# Fitting a nanobody to the strands of a DUF4177 protein

A tryptophan, with a phenylalanine two places along the chain, lies among the strands of the target, a DUF4177 domain-containing protein from Geodermatophilaceae. The binder was a 115-residue nanobody (VHH). All structures and changes in binding described here came from computation, and none from experiment.

Target sequence: MPTWEYASVITANDAESQRAGVSVKLPGGQSERQQGDTSSVLNKLGSEGWELVSYHSSGSGSWGFEQFWLKRQTGA

Starting nanobody: EVQLVESGGGLVQAGESLRLSCAASGSIADFIEVGWYRQPPGKQREGVAAIFGEVFDPYAESVKGRFAISKANAKNTVYLQMNSLRPEDTAVYYCKVVRLFREYWGQGTQVTVSS

Folding the sequences together gives this model.
Amino acid sequence: MPTWEYASVITANDAESQRAGVSVKLPGGQSERQQGDTSSVLNKLGSEGWELVSYHSSGSGSWGFEQFWLKRQTGA
Amino acid sequence: EVQLVESGGGLVQAGESLRLSCAASGSIADFIEVGWYRQPPGKQREGVAAIFGEVFDPYAESVKGRFAISKANAKNTVYLQMNSLRPEDTAVYYCKVVRLFREYWGQGTQVTVSS
């Protein structure tokens, strides 16, 4: 019987200041700021067995954020 | 279900400071976003400051260097320190939190800055 664990990737941007960032939260861990852009972070997670399963975005004024949920099978 | 209650608003003179508080009915440690928004008279609601997990804490350009957002997880409370207030900061200030795909908003607290 397969079981799953989940991770999330949060991106945020601010068009006025031109700042953006990416953070990853793994199971049981804290959110950790990442180097690189969203694509590189998702590809790294993919190489570690994570599959994207859900996407959500929101914004207000000059701000935007995205949330990606990923899963992978637990165990061997 | 999360309930949010803002406090700390009021009438102040230009150049003074206020500290807004937003008490949550549950833990804020798990929130994806905690933030402050404001609606000036006759204008649309706009973002003021937010904490986006470990990504960064964005601020509206008009408040950078003057306002500071923080949170105290042990008290389930979000704060907005507002320094060097200006008449254009006059607005109803709202607290917002996001958990998963649900947004929760407070009822708002009025801040009025006289010249």

Numbering is sequential along each chain, with no antibody scheme applied. Residues belong to the nanobody unless marked as the target's, and CDR1 to CDR3 are its variable loops. Each mutant was built from, and compared with, the best design so far, called the current lead.

## Mutant 1: P58F

P58 in CDR2 had no assignable contacts, because the starting design could not be placed confidently on the target. Replacing it with phenylalanine gave a large predicted gain, and the mutant became the current lead. F58 packed against target A12, N13, D14, R19 and W63. Its broad ring probably anchored the loop by covering the tryptophan and the nonpolar parts of the surrounding residues.

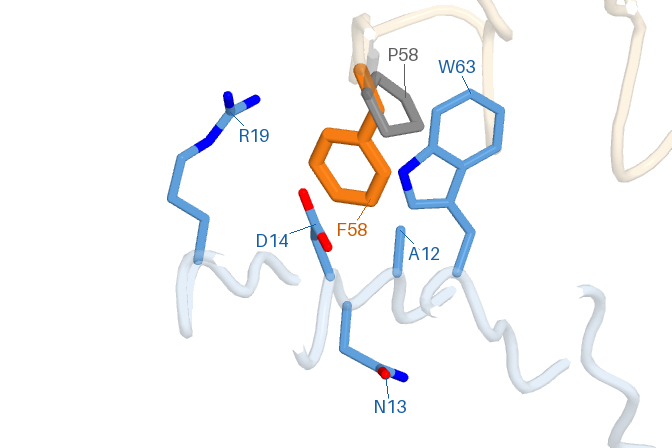
P58F beside target A12, N13, D14, R19 and W63, with the old side chain gray, the new one orange and target residues blue. Only one of the repeated predictions is pictured each time, with dashes for its possible hydrogen bonds; the text counts only contacts that most of the models share.

## Mutant 2: F58Q+K96T

F58 covered the patch around target W63, while K96 in CDR3 grazed target S60. The mutant ranked far worse. Q58 hydrogen-bonded to target D14 and still met W63, but left A12, N13 and R19, and T96 made no lasting contact. A polar bond was probably poor payment for the ring's packing, although K96T may have contributed.

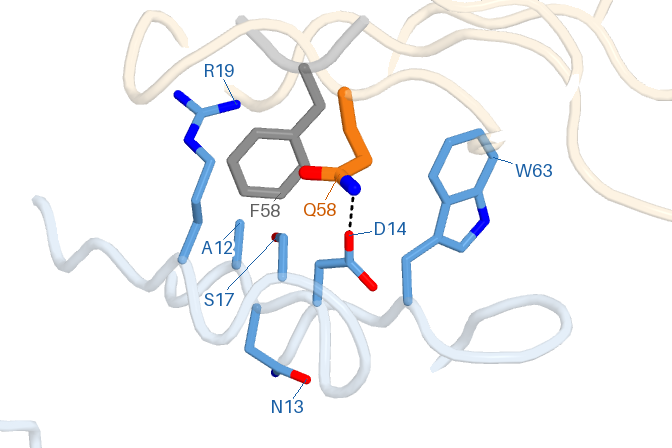
F58Q with target A12, N13, D14, R19 and W63.

## Mutant 3: I32M+F52Y+V55Y

I32 in CDR1 rested on target F65 and Q67. In CDR2, F52 lay against target A12, W63 and F65, and V55 against target S31. A large predicted loss followed. All three new residues reached further, with Y52 hydrogen-bonding to target W63 and Y55 to the backbone of target S31. However, framework residue Y37 lost target W63, and F58 lost target R19, suggesting that the added bulk disturbed the fit elsewhere.

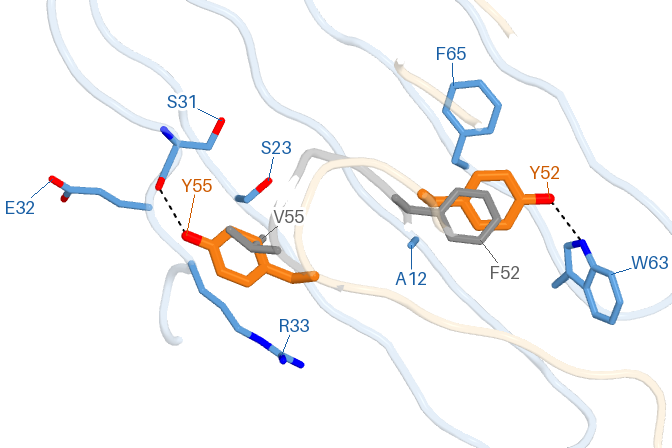
F52Y and V55Y with target A12, S31, R33, W63 and F65.

## Mutant 4: F56Y

F56 in CDR2 spanned target A12, G21, V22, S23 and R33. Adding a hydroxyl left the ranking essentially level, and phenylalanine stayed. Y56 hydrogen-bonded to the backbone of target V22 but gave up A12 and S23, so the bond and the lost packing may have cancelled out.

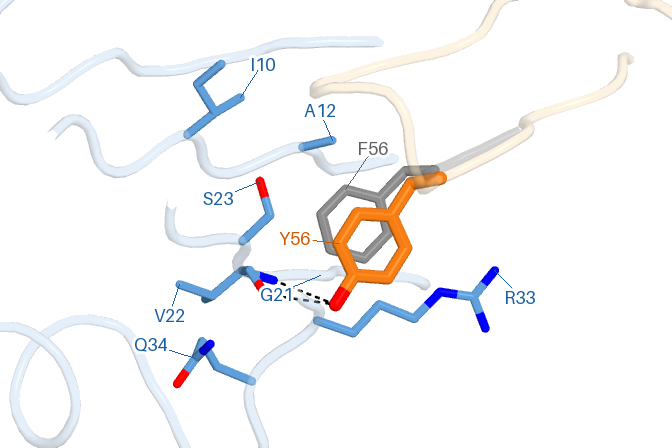
F56Y with target A12, G21, V22, S23 and R33.

## Mutant 5: F56I+F101R

F56 occupied that same patch, and F101 in CDR3 leaned on target H56. This pair ranked far better and became the current lead. I56 and R101 kept their predecessors' partners. Elsewhere, the G53 backbone formed a hydrogen bond to target S23, V55 packed on that serine, and K96 hydrogen-bonded to target S60. Removing the rings may have let the loops settle closer, but neither edit was tested alone.

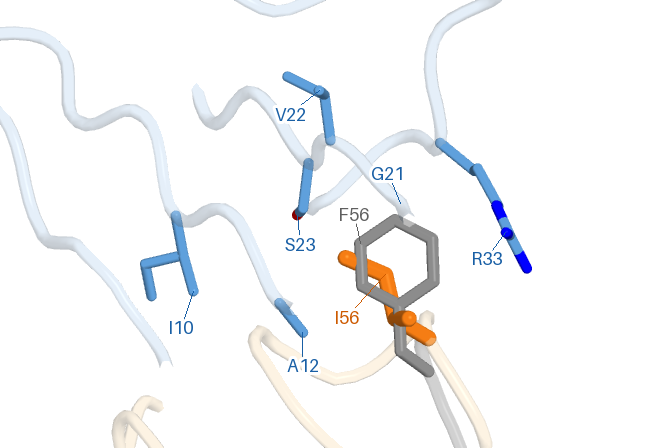
F56I with target A12, G21, V22, S23 and R33.

## Mutant 6: A29K+E54G+D57T

A29 in CDR1 had no stable partner. In CDR2, E54 touched target S31 and the D57 backbone hydrogen-bonded to target R19. Predicted binding hardly moved, and the edits were dropped. None of the new residues held a contact, which suggests that the two lost interactions were minor.

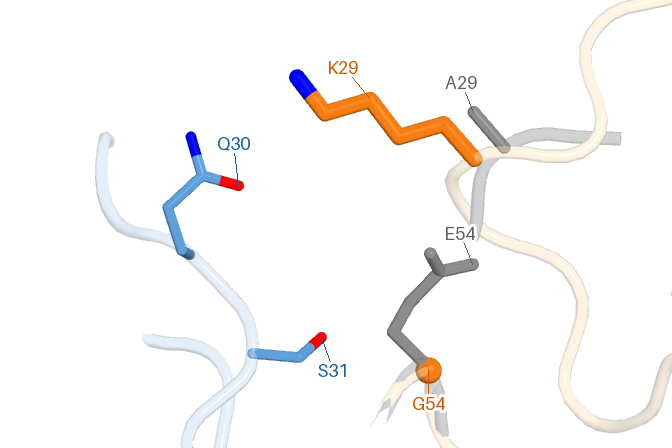
E54G and A29K with target Q30 and S31.

## Mutant 7: A29K+L100G+R102S

A29 and R102 stood clear of the target, while L100 in CDR3 only brushed target H56. The result was a predicted gain, and this mutant took over as the current lead. G100 made a backbone hydrogen bond to target H56, perhaps because glycine's flexibility allowed a closer approach, while S102 stayed out of contact. K29 sat near the like-charged target K25, and D30's salt bridge to that lysine gave way to simple packing. The new bond is a plausible source of the gain, though it was never isolated.

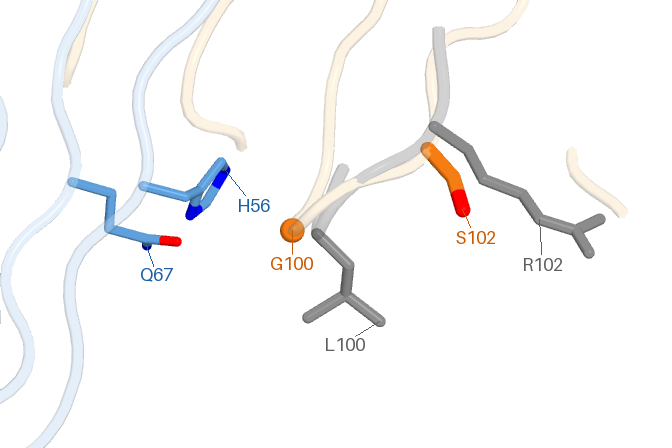
L100G and R102S with target H56 and Q67.

## Mutant 8: V55L+I56M

V55 packed on target S23, S31 and R33, next to I56 on its patch around target V22. Lengthening both brought a large predicted loss. L55 reached target E32 and made a backbone hydrogen bond to R33, and M56 reached target I10, but both left target S23. The longer side chains may have spoiled the close fit along that strand.

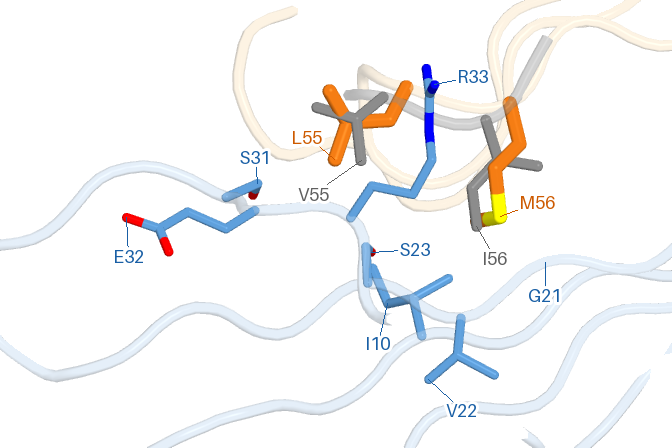
I56M and V55L with target I10, V22, S23, S31 and R33.

## Mutant 9: E54T+I56S+F58Y

E54 touched target S31, while I56 and F58 packed on either side of target A12. The mutant ranked far worse, and no reliable binding pose emerged. Serine would remove most of the nonpolar surface at position 56 and tyrosine would add a polar group at 58, but their effects could not be separated.

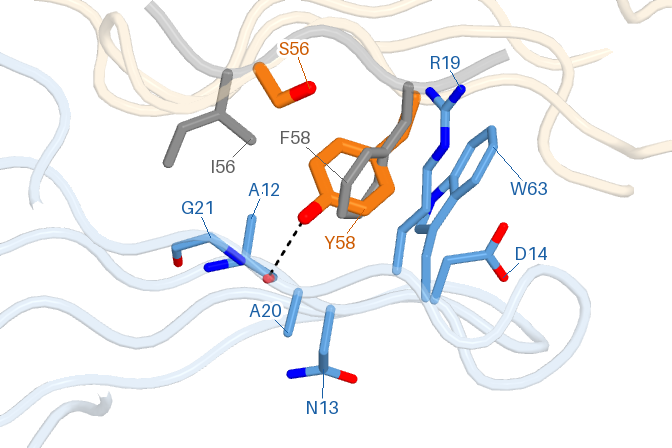
F58Y and I56S with target A12, D14, R19, G21 and W63.

## Mutant 10: I32W+F58N

I32 fitted against target I10, F65 and Q67, and F58 against the target W63 patch. The predicted loss was large, with no trustworthy placement of the nanobody. Asparagine, like glutamine before it, probably could not replace the ring, and tryptophan may have crowded position 32.

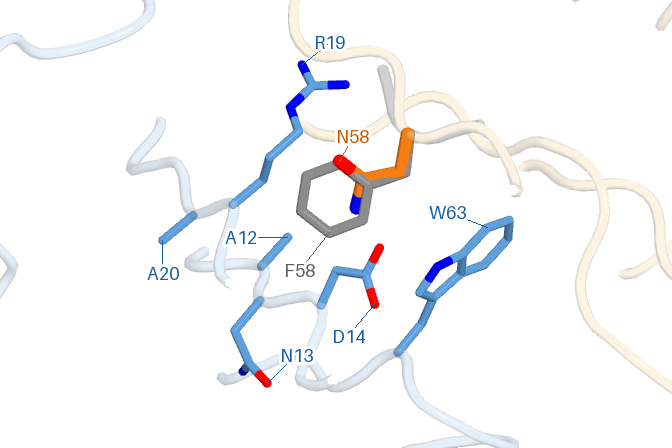
F58N overlaid on the earlier design's pose, with target A12, D14, R19 and W63.

## Mutant 11: I32P+G53D+F58Y

I32 and F58 held those same positions, and the G53 backbone was bonded to target S23. The combination ranked worse. P32 lost target Q67, D53 hydrogen-bonded to target S23 and S31, and Y58 bonded to the backbone of target A12 and G21 while leaving R19. E54 and V55 also shed contacts, so the new bonds seemingly did not repay the lost packing. Tyrosine at 58 was nevertheless compatible with a defined pose, which casts more suspicion on I56S in mutant 9.

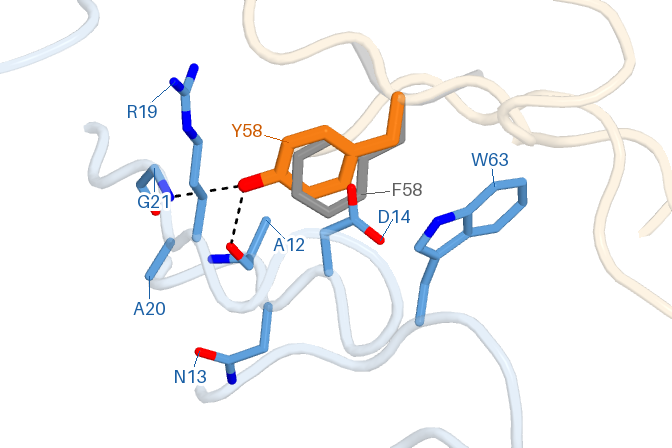
F58Y with target A12, D14, R19, G21 and W63.

## Mutant 12: D57I+V98I+E103D

D57 now only skimmed target R19. In CDR3, V98 packed on target F65 and E103 had no partner. The ranking showed no real change, so the current lead stood. The new residues behaved much like the old ones, although I56 lost target R33. These positions appeared to have some latitude.

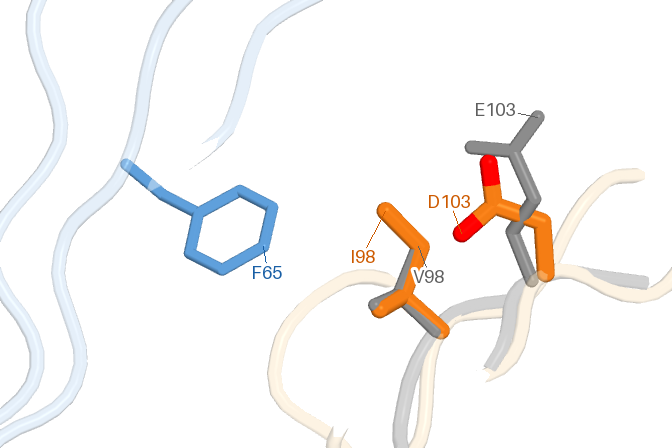
V98I and E103D with target F65.

## Mutant 13: F52L+E54F+D57Y

F52 bridged target A12, W63 and F65, whereas E54 met only target S31 and D57 grazed target R19. This mutant ranked far worse and could not be positioned with confidence. Losing the ring between the two target aromatics is a likely cause, though the rings added at 54 and 57 could also have interfered.

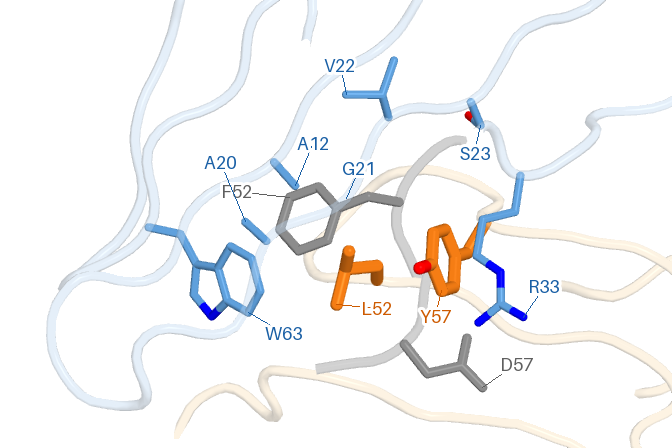
F52L and D57Y with target A12, V22, S23 and W63.

## Mutant 14: E54V+I56V+Y59V

E54 lay on target S31, I56 covered the target V22 patch, and Y59 in CDR2 lightly touched target W63. The three valines produced a large predicted loss. The nanobody adopted a different pose, with V54 on target I10, W63 and F65, and with V56 and V59 out of contact. Shortening residue 56 may have weakened the original arrangement while a hydrophobic residue 54 encouraged another.

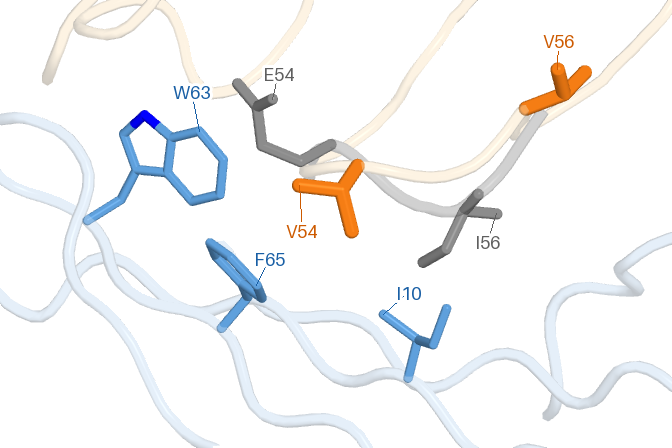
I56V and E54V with target I10, W63 and F65, the earlier binder overlaid on the mutant's pose.

## Mutant 15: Y59A

Y59 sat at the fringe of target W63. Trimming it to alanine made little difference to predicted binding, and the edit was not kept. A59 retained the same faint contact, so this ring, unlike its neighbour F58, appeared dispensable.

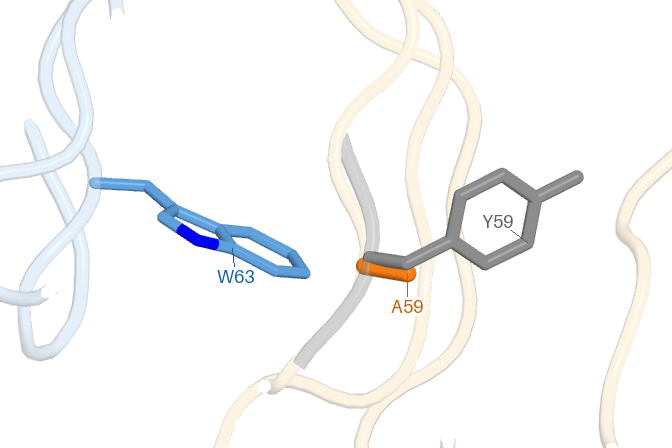
Y59A with target W63.

## Mutant 16: I32M+E54L

I32 packed on target I10, F65 and Q67, and E54 on target S31. The pair ranked far worse. Both replacements kept those partners, yet D30 left target K25, and G53 and V55 lost their hold on target S23. The loops may have shifted, but the contacts did not reveal which edit was responsible.

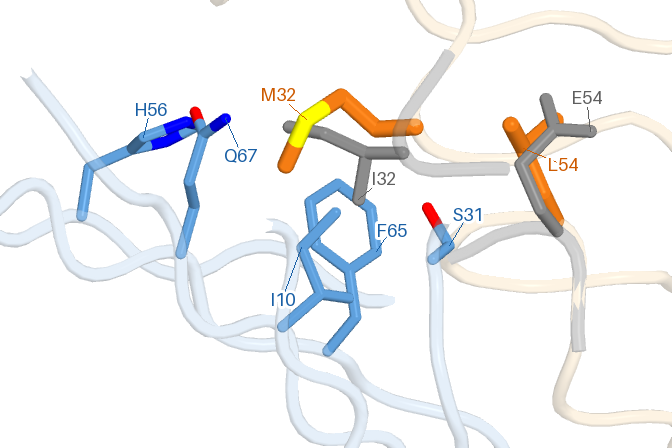
I32M and E54L with target I10, S31, F65 and Q67.

## Mutant 17: E33L+F52R+G53F

E33 in CDR1 brushed target F65, F52 lay against target A12, W63 and F65, and G53 bonded to target S23. A large predicted loss resulted, and no dependable pose was found. Arginine would bring charge into a nonpolar contact, and phenylalanine would add bulk where the backbone approached the target. Either could have been disruptive.

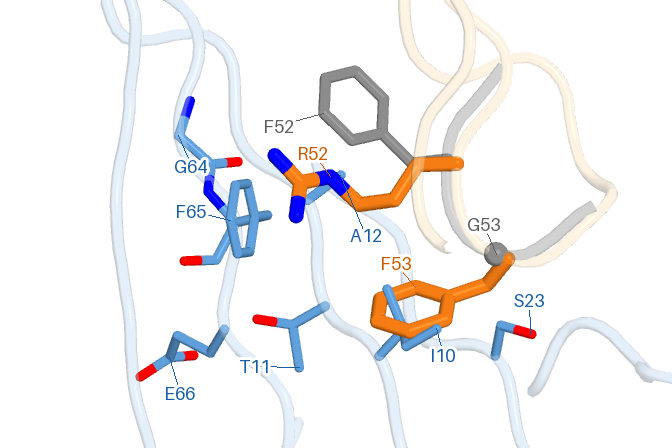
G53F and F52R overlaid on the earlier design's pose, with target I10, A12, S23 and F65.

## Mutant 18: V98Y

V98 rested on target F65. With tyrosine there, the mutant ranked about level with the current lead, which was retained. Y98 kept that contact, reached target S58 and hydrogen-bonded to target H56. There was apparently room for a ring, but the contacts did not explain why it earned nothing.

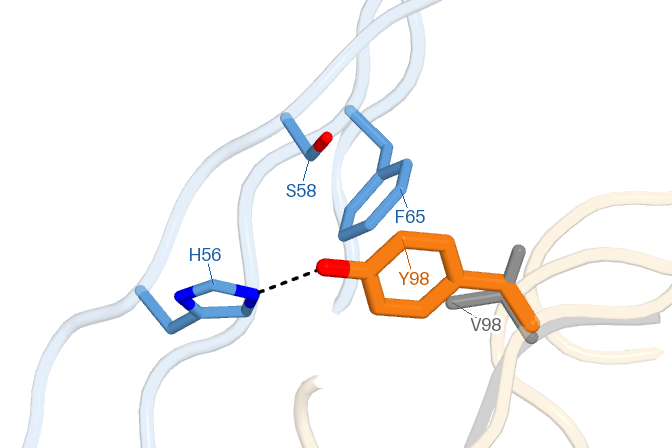
V98Y with target H56, S58 and F65.

## Mutant 19: A50L+F52W+V55Y

In CDR2, A50 and F52 both packed on target W63, and V55 on target S23, S31 and R33. Enlarging all three ranked far worse and left the pose unresolved. The closely fitted loop probably had no space for so much extra volume.

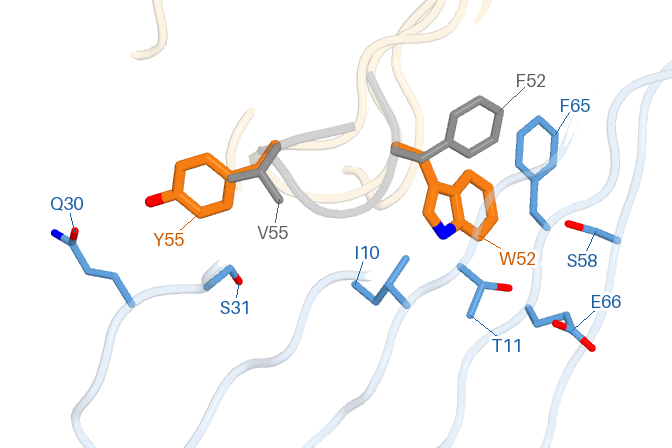
F52W and V55Y with target I10, S31, S58 and F65.

## What the predictions favor

The best design was mutant 7, carrying A29K+F56I+P58F+L100G+F101R+R102S. It ranked far better than the start and had a confidently modelled interface.

Final nanobody: EVQLVESGGGLVQAGESLRLSCAASGSIKDFIEVGWYRQPPGKQREGVAAIFGEVIDFYAESVKGRFAISKANAKNTVYLQMNSLRPEDTAVYYCKVVRGRSEYWGQGTQVTVSS

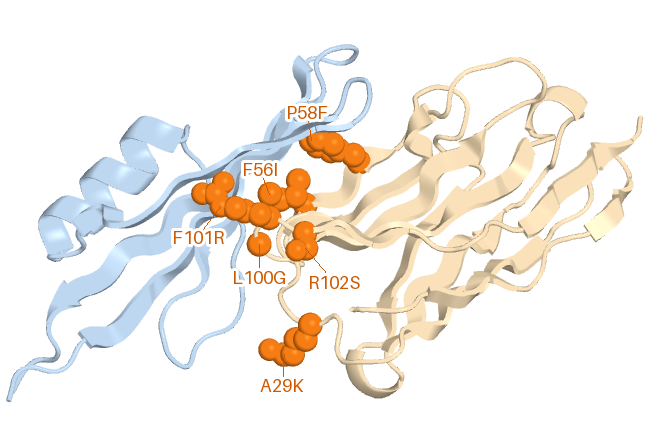
The final complex, with the target pale blue, the nanobody pale orange and side chains that differ from the start as orange spheres.

The predictions favor a mainly nonpolar grip by CDR2. Phenylalanine at 58, against target W63, A12 and R19, has the strongest support, since it gave a large predicted gain alone. F52, A50 and Y37 complete the packing around target W63, while I32 and V98 join F52 on target F65. Along target G21 to S23, the preferred set is isoleucine at 56, a compact valine at 55 and glycine at 53, whose backbone bonds to S23. CDR3 adds hydrogen bonds from K96 to target S60 and from the G100 backbone to target H56, on which R101 also packs.

Positions 57, 59 and 98 tolerated substitution. The changes to avoid, judging from combined edits, are polar amides at 58, replacements for I32 or F52, smaller residues than isoleucine at 56, and extra bulk at 50, 53 or 55. Hydrophobic residues at 54 also appeared only in mutants that ranked far worse. Throughout, new side-chain hydrogen bonds brought no predicted gain when they came at the expense of existing packing.